# Reviewing a nanobody against a bacterial DUF2442 protein

A loop phenylalanine is the landmark of this site on the target, a bacterial DUF2442 domain-containing protein. The rest of the site includes a helical proline and histidine, a strand bearing a tyrosine, and an acidic helix with a threonine among its carboxylates. All structures and binding effects described here are computed, and none has been measured.

Target sequence: MNPRVKTVVAKDDHTLELQFESGEVGIYDFNPHLEFGIFQELKDLDYFRQARVENGTVAWPNEQDVCPDTLYEGSLKLANRDQS

Starting nanobody: QVQLVESGGGLVQPGGRLRLSCAASGFSLPPHFMQWYRQSPGTERELVAAIEIAGGMTDYGDSVKGRFTISRDNAKTTVYLEMNSLKPEDTATYYCSAYAGLVQYWGRGTQVTVSS

A model of the two together, with the target as the first chain:
């Protein structure tokens, strides 16, 4: 089972900075999702910034959510806390 | 080298069907999102179908809903576009696109022509 999302920060370029329960930090490019019908609302950065962690994944107030495997498998993993 | 290679295009009669394939190779970070776009001469490129690779969620352009299906193989390295009930309006170059990490990649395209 992939690690679940612990924290999220929405960025102004429609990426998500994610910390997973594993301690890994990743950047997820959310731009391709903006073409989906329920996700088109997220084009508005003020709304996109309302991203929150819910049930180990990322969700928004109007019932948009993302598969947690998508977030983990699709994130560009940065060095976690001990990058050399 | 990162590559997206489309195949399966061709000439087909109205009402016919085709299956396009897009094979992804050379990616160090696997694509998380793959799409089909199409473009006819003199028009803007339009999104045809998209698939979220890990979760399997799909979406379609309004003009193709109910006729086209995007899917992926078990290895998640190839996506398909099954096109049914084809119309002359579906004539276009079809391009595969993939998002991997922070980069969007494009294939070279495959021609689909729907004509009597």
């Amino acid at each position: 089972m992939n690690p679940r999302v612990k924290t999220v920060v929405a960025k102004d370029d429609h990426t998500l900075e994610l910390q997973f329960e594993s301690g890994e930090v990743g950047i997820y490019d959310f731009n391709p999702h903006l073409e989906f019908g329920i996700f088109q609302e997220l084009k508005d950065l003020d709304y996109f910034r309302q991203a929150r962690v819910e049930n180990g994944t990322v969700a928004w107030p109007n019932e948009q959510d993302v598969c947690p495997d998508t977030l983990y498998e699709g994130s560009l993993k940065l060095a976690n806390r001990d990058q050399s | 080298q990162v590559q997206l290679v489309e195949s399966g295009g061709g000439l087909v009669q109205p009402g016919g069907r085709l299956r396009l394939s897009c094979a992804a190779s050379g990616f160090s970070l696997p694509p998380h999102f793959m799409q089909w776009y199409r473009q006819s001469p003199g028009t803007e490129r339009e999104l045809v179908a998209a698939i979220e690779i890990a979760g399997g969620m799909t979406d379609y352009g309004d003009s193709v809903k109910g006729r086209f299906t995007i899917s992926r193989d078990n290895a998640k390295t190839t996506v398909y576009l099954e096109m049914n009930s084809l119309k002359p309006e579906d004539t276009a170059t079809y391009y595969c696109s993939a998002y991997a990490g922070l980069v969007q990649y494009w294939g070279r395209g495959t021609q689909v022509t729907v004509s009597s």

Numbering runs sequentially along each chain. In the nanobody, CDR1 positions 32 and 33 face target Tyr28, Pro32 and His33. CDR2 positions 50 to 59 reach from the landmark, target Phe36, to the acidic helix, while CDR3 positions 99 to 102 lie by target Pro32 and Leu76. Each candidate makes two swaps in the current lead, initially the starting nanobody, so neither swap can take sole credit or blame.

## Phenylalanine 33 to leucine, glutamate 52 to serine

This pair is expected to hurt badly. Binder Phe33 rests against target Pro32, His33 and Phe36, and binder Glu52 hydrogen-bonds to target Thr70. The smaller replacements may fall short of those partners, though the candidate has no reliable pose to inspect.

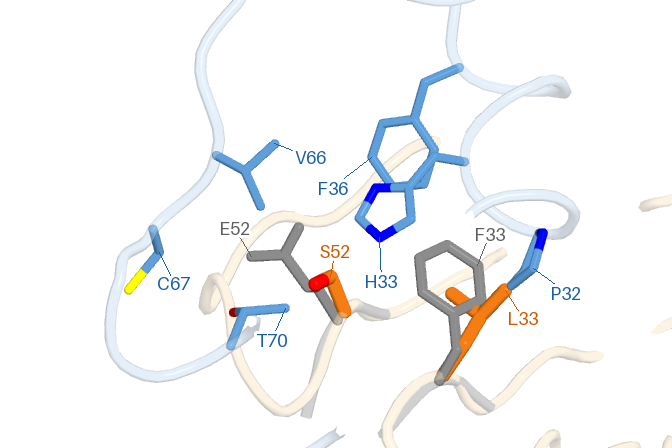
Phenylalanine 33 to leucine and glutamate 52 to serine are overlaid on the earlier pose near target Pro32, Phe36 and Thr70, with old side chains gray, new ones orange and target residues blue. Dashes in these pictures mark polar contacts in a single prediction; the text goes by what most predictions agree on, which may be fewer bonds.

## Phenylalanine 33 to tyrosine, aspartate 59 to isoleucine

The predicted effect is strongly negative, and the nanobody's placement becomes uncertain. Isoleucine cannot reproduce the hydrogen bond from binder Asp59 to the backbone of target Gly37, and the added hydroxyl may be awkward to bury near target Pro32.

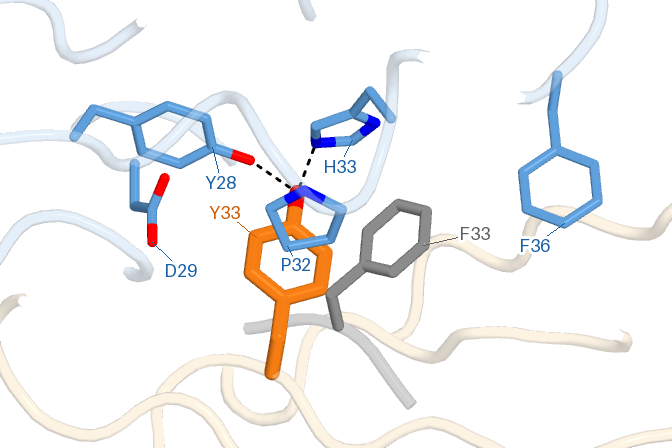
Phenylalanine 33 to tyrosine, beside target Pro32, His33 and Phe36.

## Glutamate 52 to arginine, alanine 54 to proline

The modelled interaction gets much weaker, with no dependable pose. Both original residues touch target Thr70. Arginine might seem suited to an acidic helix, but it removes a hydrogen-bond acceptor, while proline may distort CDR2.

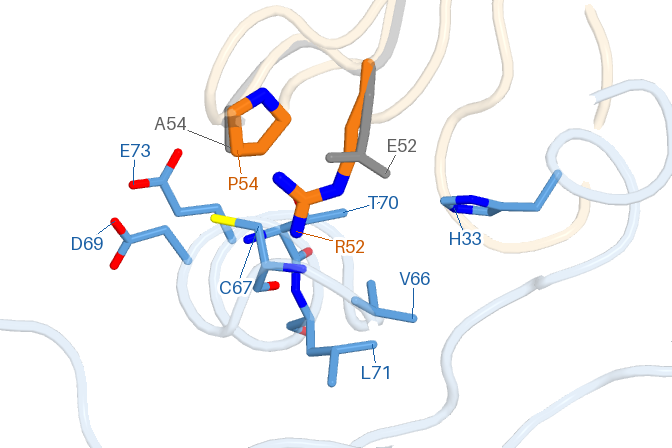
Glutamate 52 to arginine and alanine 54 to proline, overlaid near target Asp69, Thr70 and Glu73.

## Tyrosine 99 to alanine, leucine 102 to proline

These swaps are expected to hurt severely. Binder Tyr99 covers target Pro32, and binder Leu102 meets target Leu76. Removing the ring and constraining the backbone plausibly costs CDR3 both hydrophobic contacts, but the new arrangement is unresolved.

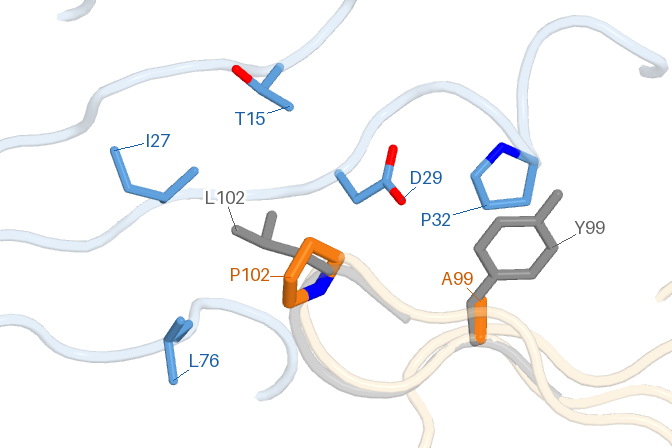
Tyrosine 99 to alanine and leucine 102 to proline, overlaid near target Pro32 and Leu76.

## Aspartate 59 to isoleucine, tyrosine 99 to arginine

A large negative effect is predicted. The candidate gives up the side chain that bonds to target Gly37 and an aromatic face against target Pro32. No trustworthy pose shows whether arginine reaches target Asp29.

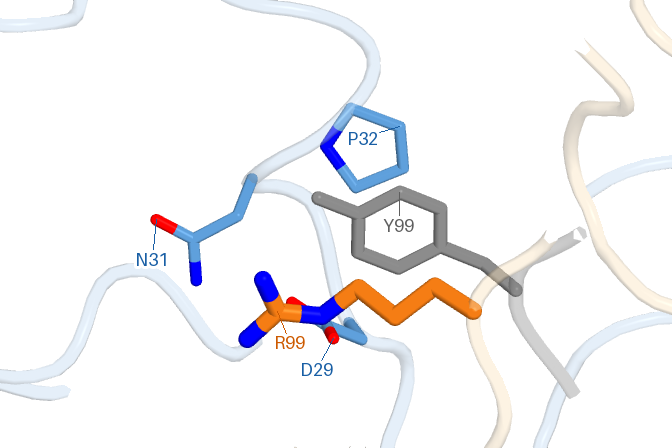
Tyrosine 99 to arginine, overlaid near target Asp29, Asn31 and Pro32.

## Alanine 50 to tryptophan, aspartate 59 to threonine

Modelled binding weakens sharply, leaving the geometry in doubt. Both original residues lie against target Phe36. Tryptophan may crowd that ring, and threonine may not reach the backbone of target Gly37.

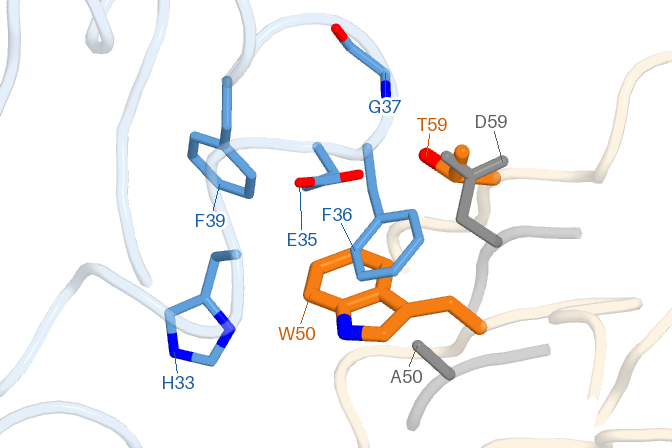
Alanine 50 to tryptophan and aspartate 59 to threonine, around target Phe36 and Gly37.

## Alanine 54 to leucine, threonine 58 to methionine

The predicted effect is negative. Binder Leu54 keeps alanine's contacts with target Asp69 and Glu73 but loses Thr70, while position 58 only grazes target Phe36 either way. Binder Met57 gains target Ile38, but binder Leu29 leaves target Leu76 and binder His32 loses its bond to target Asp29, suggesting a shifted fit.

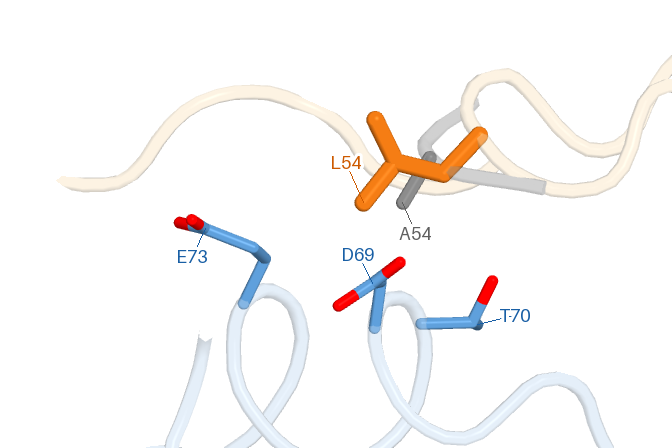
Alanine 54 to leucine, beside target Asp69, Thr70 and Glu73.

## Phenylalanine 33 to glutamine, tyrosine 99 to histidine

Together these are expected to hurt greatly. Both original rings press on target Pro32, whose nonpolar surface probably suits the more polar replacements less well. The candidate cannot be placed reliably.

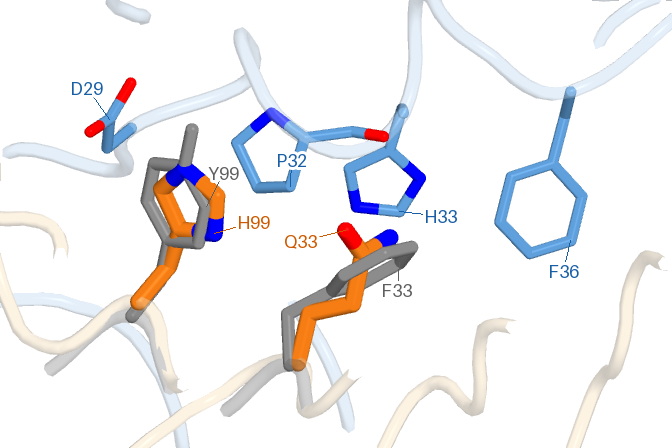
Phenylalanine 33 to glutamine and tyrosine 99 to histidine, overlaid near target Pro32 and His33.

## Histidine 32 to phenylalanine, alanine 54 to isoleucine

The modelled interaction gets stronger, and this candidate becomes the current lead. Binder Phe32 gives up histidine's bond to target Asp29 but adds target Pro32 to its contacts with Tyr28 and Gly74. Binder Ile54 retains target Asp69, Thr70 and Glu73, perhaps because it branches closer to the backbone than leucine. Better packing seems to outweigh both the lost bond and binder Leu29 leaving target Leu76.

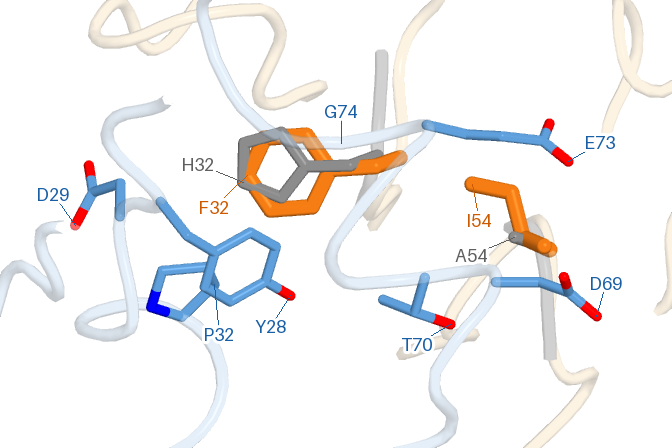
Histidine 32 to phenylalanine and alanine 54 to isoleucine, with target Tyr28, Pro32 and Thr70.

## Phenylalanine 32 to tyrosine, tyrosine 99 to tryptophan

This pair is expected to help and is carried forward. Binder Tyr32 keeps the ring contacts and restores a hydrogen bond to the backbone of target Asp29, combining what histidine and phenylalanine each offer. The broader binder Trp99 reaches target Asn31 as well as Asp29 and Pro32.

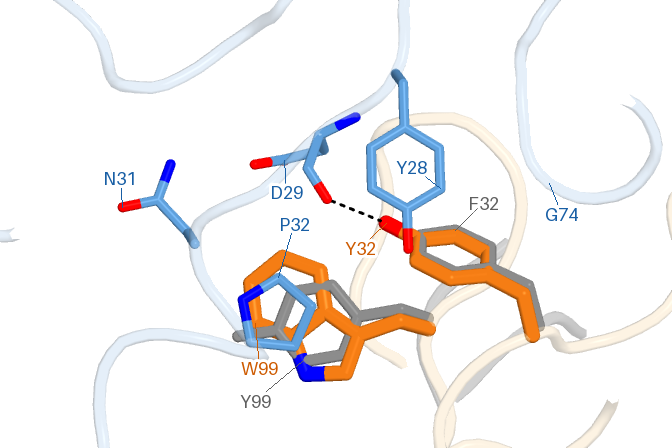
Phenylalanine 32 to tyrosine and tyrosine 99 to tryptophan, with target Asp29, Asn31 and Pro32.

## Phenylalanine 33 to tyrosine, isoleucine 54 to tyrosine

The predicted effect is heavily negative. Local contacts do not explain it, since both positions keep their partners and binder Tyr33 adds target Phe36. The extra bulk may act at a distance: binder Asp59 loses its bond to target Gly37, and binder Trp99 leaves target Asp29 and Asn31.

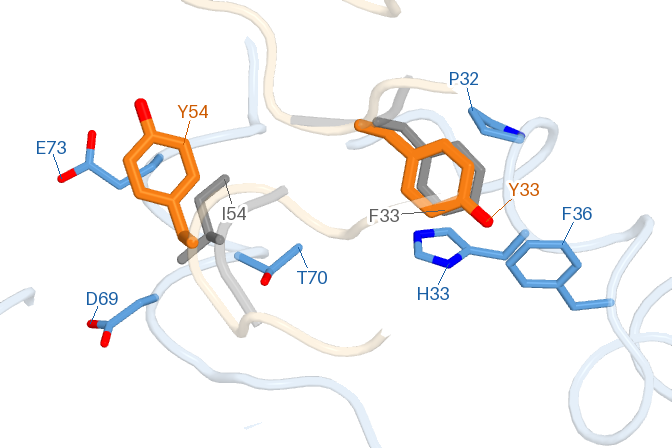
Phenylalanine 33 to tyrosine and isoleucine 54 to tyrosine, with target Pro32, Phe36 and Thr70.

## Tyrosine 32 to phenylalanine, glycine 55 to phenylalanine

Here the modelled interaction is far weaker, and no convincing pose emerges. Position 32 loses the hydroxyl that bonds to target Asp29. Binder Gly55 only brushes target Cys67 and Thr70, yet there may be too little room for a ring.

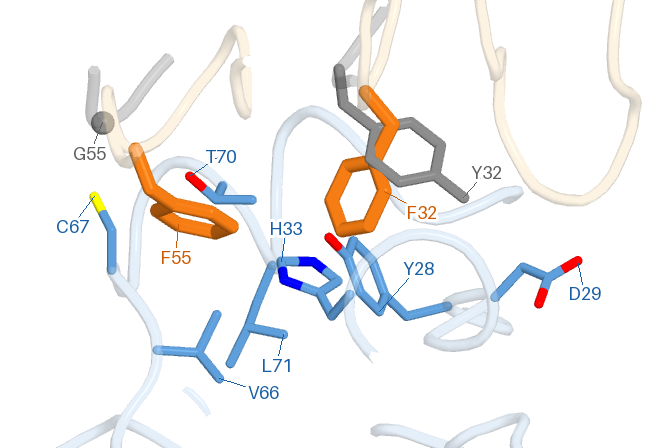
Tyrosine 32 to phenylalanine and glycine 55 to phenylalanine, overlaid near target Asp29, Cys67 and Thr70.

## Isoleucine 54 to phenylalanine, glycine 101 to glutamine

The combination is expected to hurt. Binder Phe54 keeps the same helix partners, binder Gln101 settles against target Leu76, and binder Leu102 gains target Asp29. Binder Trp99 loses target Asn31, but the contacts offer no clear explanation overall.

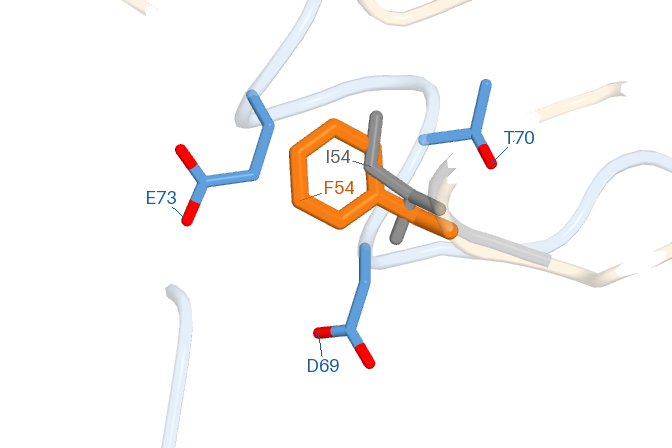
Isoleucine 54 to phenylalanine, beside target Asp69, Thr70 and Glu73.

## Alanine 50 to glutamine, glycine 55 to serine

The predicted effect is positive, and both swaps join the current lead. Binder Gln50 lies against target Phe36 as alanine does, while binder Ser55 turns a glancing contact with target Cys67 into packing. Modest growth may fill spare space, offsetting the loss of binder Asp59's bond to target Gly37.

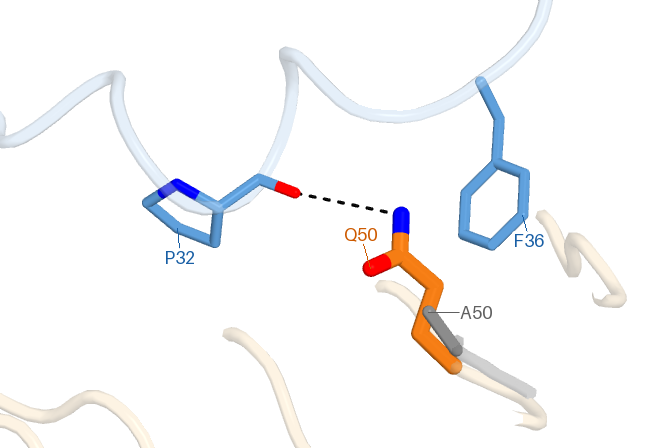
Alanine 50 to glutamine, with target Pro32 and Phe36.

## Tyrosine 32 to phenylalanine, glycine 101 to histidine

Modelled binding gets much weaker. Binder His101 bonds to the backbone of target Gly74 and touches target Leu76. Those gains apparently cannot repay the lost bond from position 32 to target Asp29 and the separation of binder Leu102 from target Ile27.

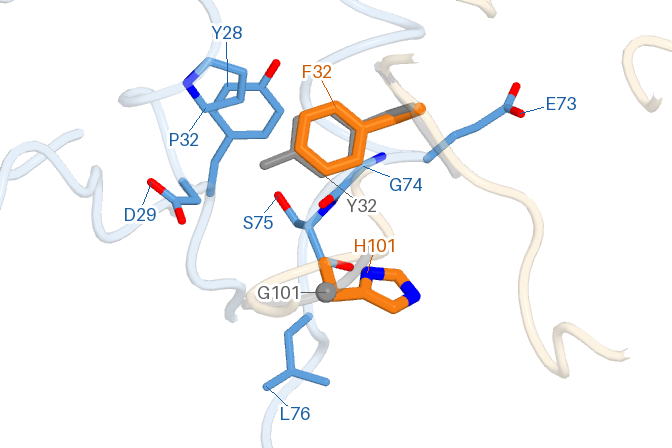
Tyrosine 32 to phenylalanine and glycine 101 to histidine, with target Asp29, Gly74 and Leu76.

## Glutamate 52 to glycine, methionine 57 to histidine

The prediction is strongly negative, with no settled pose. Glycine removes the carboxylate that bonds to target Thr70 and may loosen CDR2. Binder Met57 hardly reaches target Phe39, though its replacement could also contribute.

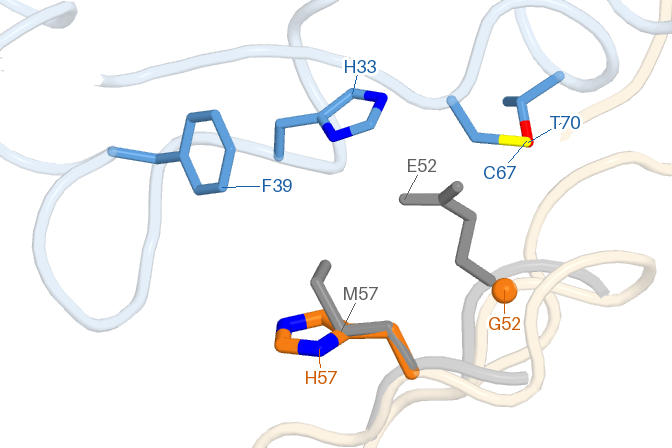
Glutamate 52 to glycine and methionine 57 to histidine, overlaid near target Phe39 and Thr70.

## Phenylalanine 33 to histidine, isoleucine 54 to arginine

These swaps are expected to hurt a great deal, and the binding geometry is unclear. Nonpolar side chains against target Pro32 and Thr70 become polar or charged. Any attraction between arginine and target Asp69 or Glu73 seems insufficient to compensate.

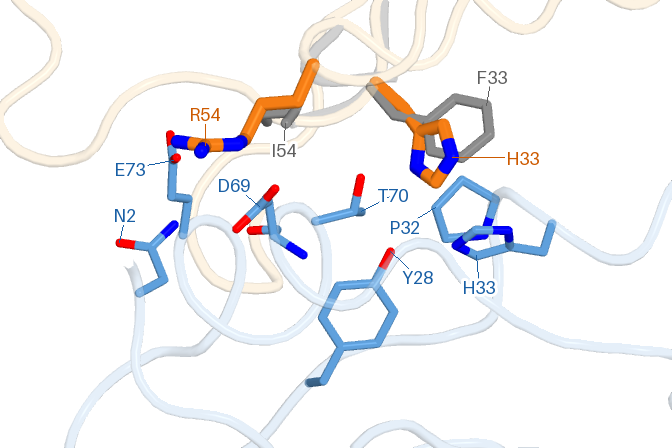
Phenylalanine 33 to histidine and isoleucine 54 to arginine, overlaid near target Pro32, Asp69 and Glu73.

## Tyrosine 32 to histidine, glutamine 50 to histidine

The modelled interaction weakens greatly and lacks a credible pose. Binder His32 may miss target Pro32, as it does in the starting design, and a rigid ring at 50 may fit target Phe36 less well than flexible glutamine.

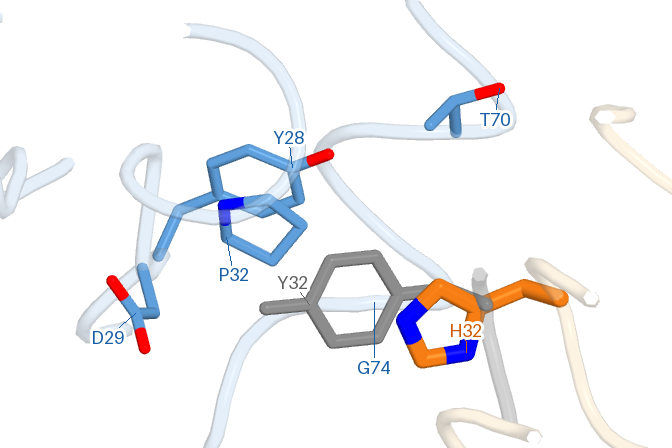
Tyrosine 32 to histidine, with target Tyr28, Asp29 and Pro32.

## Aspartate 59 to valine, glycine 101 to methionine

A steep loss in binding is predicted. Valine replaces a carboxylate beside target Phe36, and methionine adds bulk where glycine skims target Asp29, Gly74 and Leu76. Crowding is possible, but the pose is too uncertain to tell.

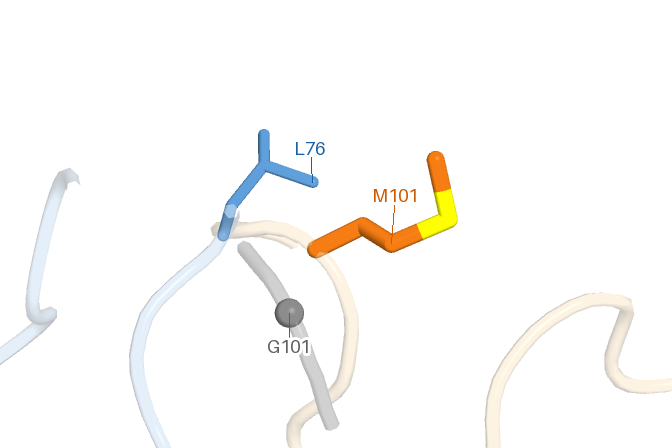
Glycine 101 to methionine, beside target Leu76.

## The resulting design and what the target asks for

The best design overall carries histidine 32 to tyrosine, alanine 50 to glutamine, alanine 54 to isoleucine, glycine 55 to serine and tyrosine 99 to tryptophan. Its interface is modelled with confidence, and its predicted interaction is far stronger than the starting nanobody's.

Final nanobody: QVQLVESGGGLVQPGGRLRLSCAASGFSLPPYFMQWYRQSPGTERELVAQIEIISGMTDYGDSVKGRFTISRDNAKTTVYLEMNSLKPEDTATYYCSAWAGLVQYWGRGTQVTVSS

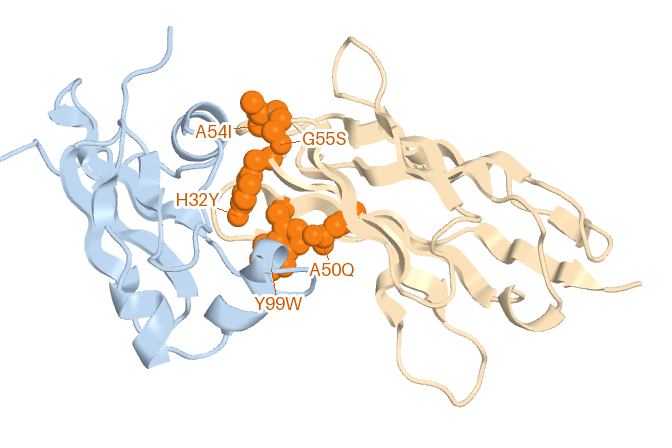
The whole final complex shows the target in pale blue, the binder in pale orange and the side chains that differ from the start as orange spheres.

The predictions favor aromatic side chains around target Pro32: binder Phe33, Trp99 and Tyr32, whose hydroxyl also bonds to the backbone of target Asp29. At the acidic helix they favor binder Glu52 as an acceptor for target Thr70 and the compact, branched Ile54, with a small Ser55 against target Cys67. Binder Leu47, Gln50 and Asp59 surround target Phe36, and binder Leu102 supplies a hydrophobic partner for target Ile27 and Leu76.

The predictions disfavor every candidate that replaces binder Phe33, Glu52, Asp59 or Gly101, puts a ring at 50, 54 or 55, or introduces arginine near the target's carboxylates. Because the swaps come in pairs, these are cautions rather than verdicts on single residues. Added contacts alone are a poor guide: the favored designs grow modestly in CDR2 while keeping both the aromatic cluster and the hydrogen bond to target Thr70.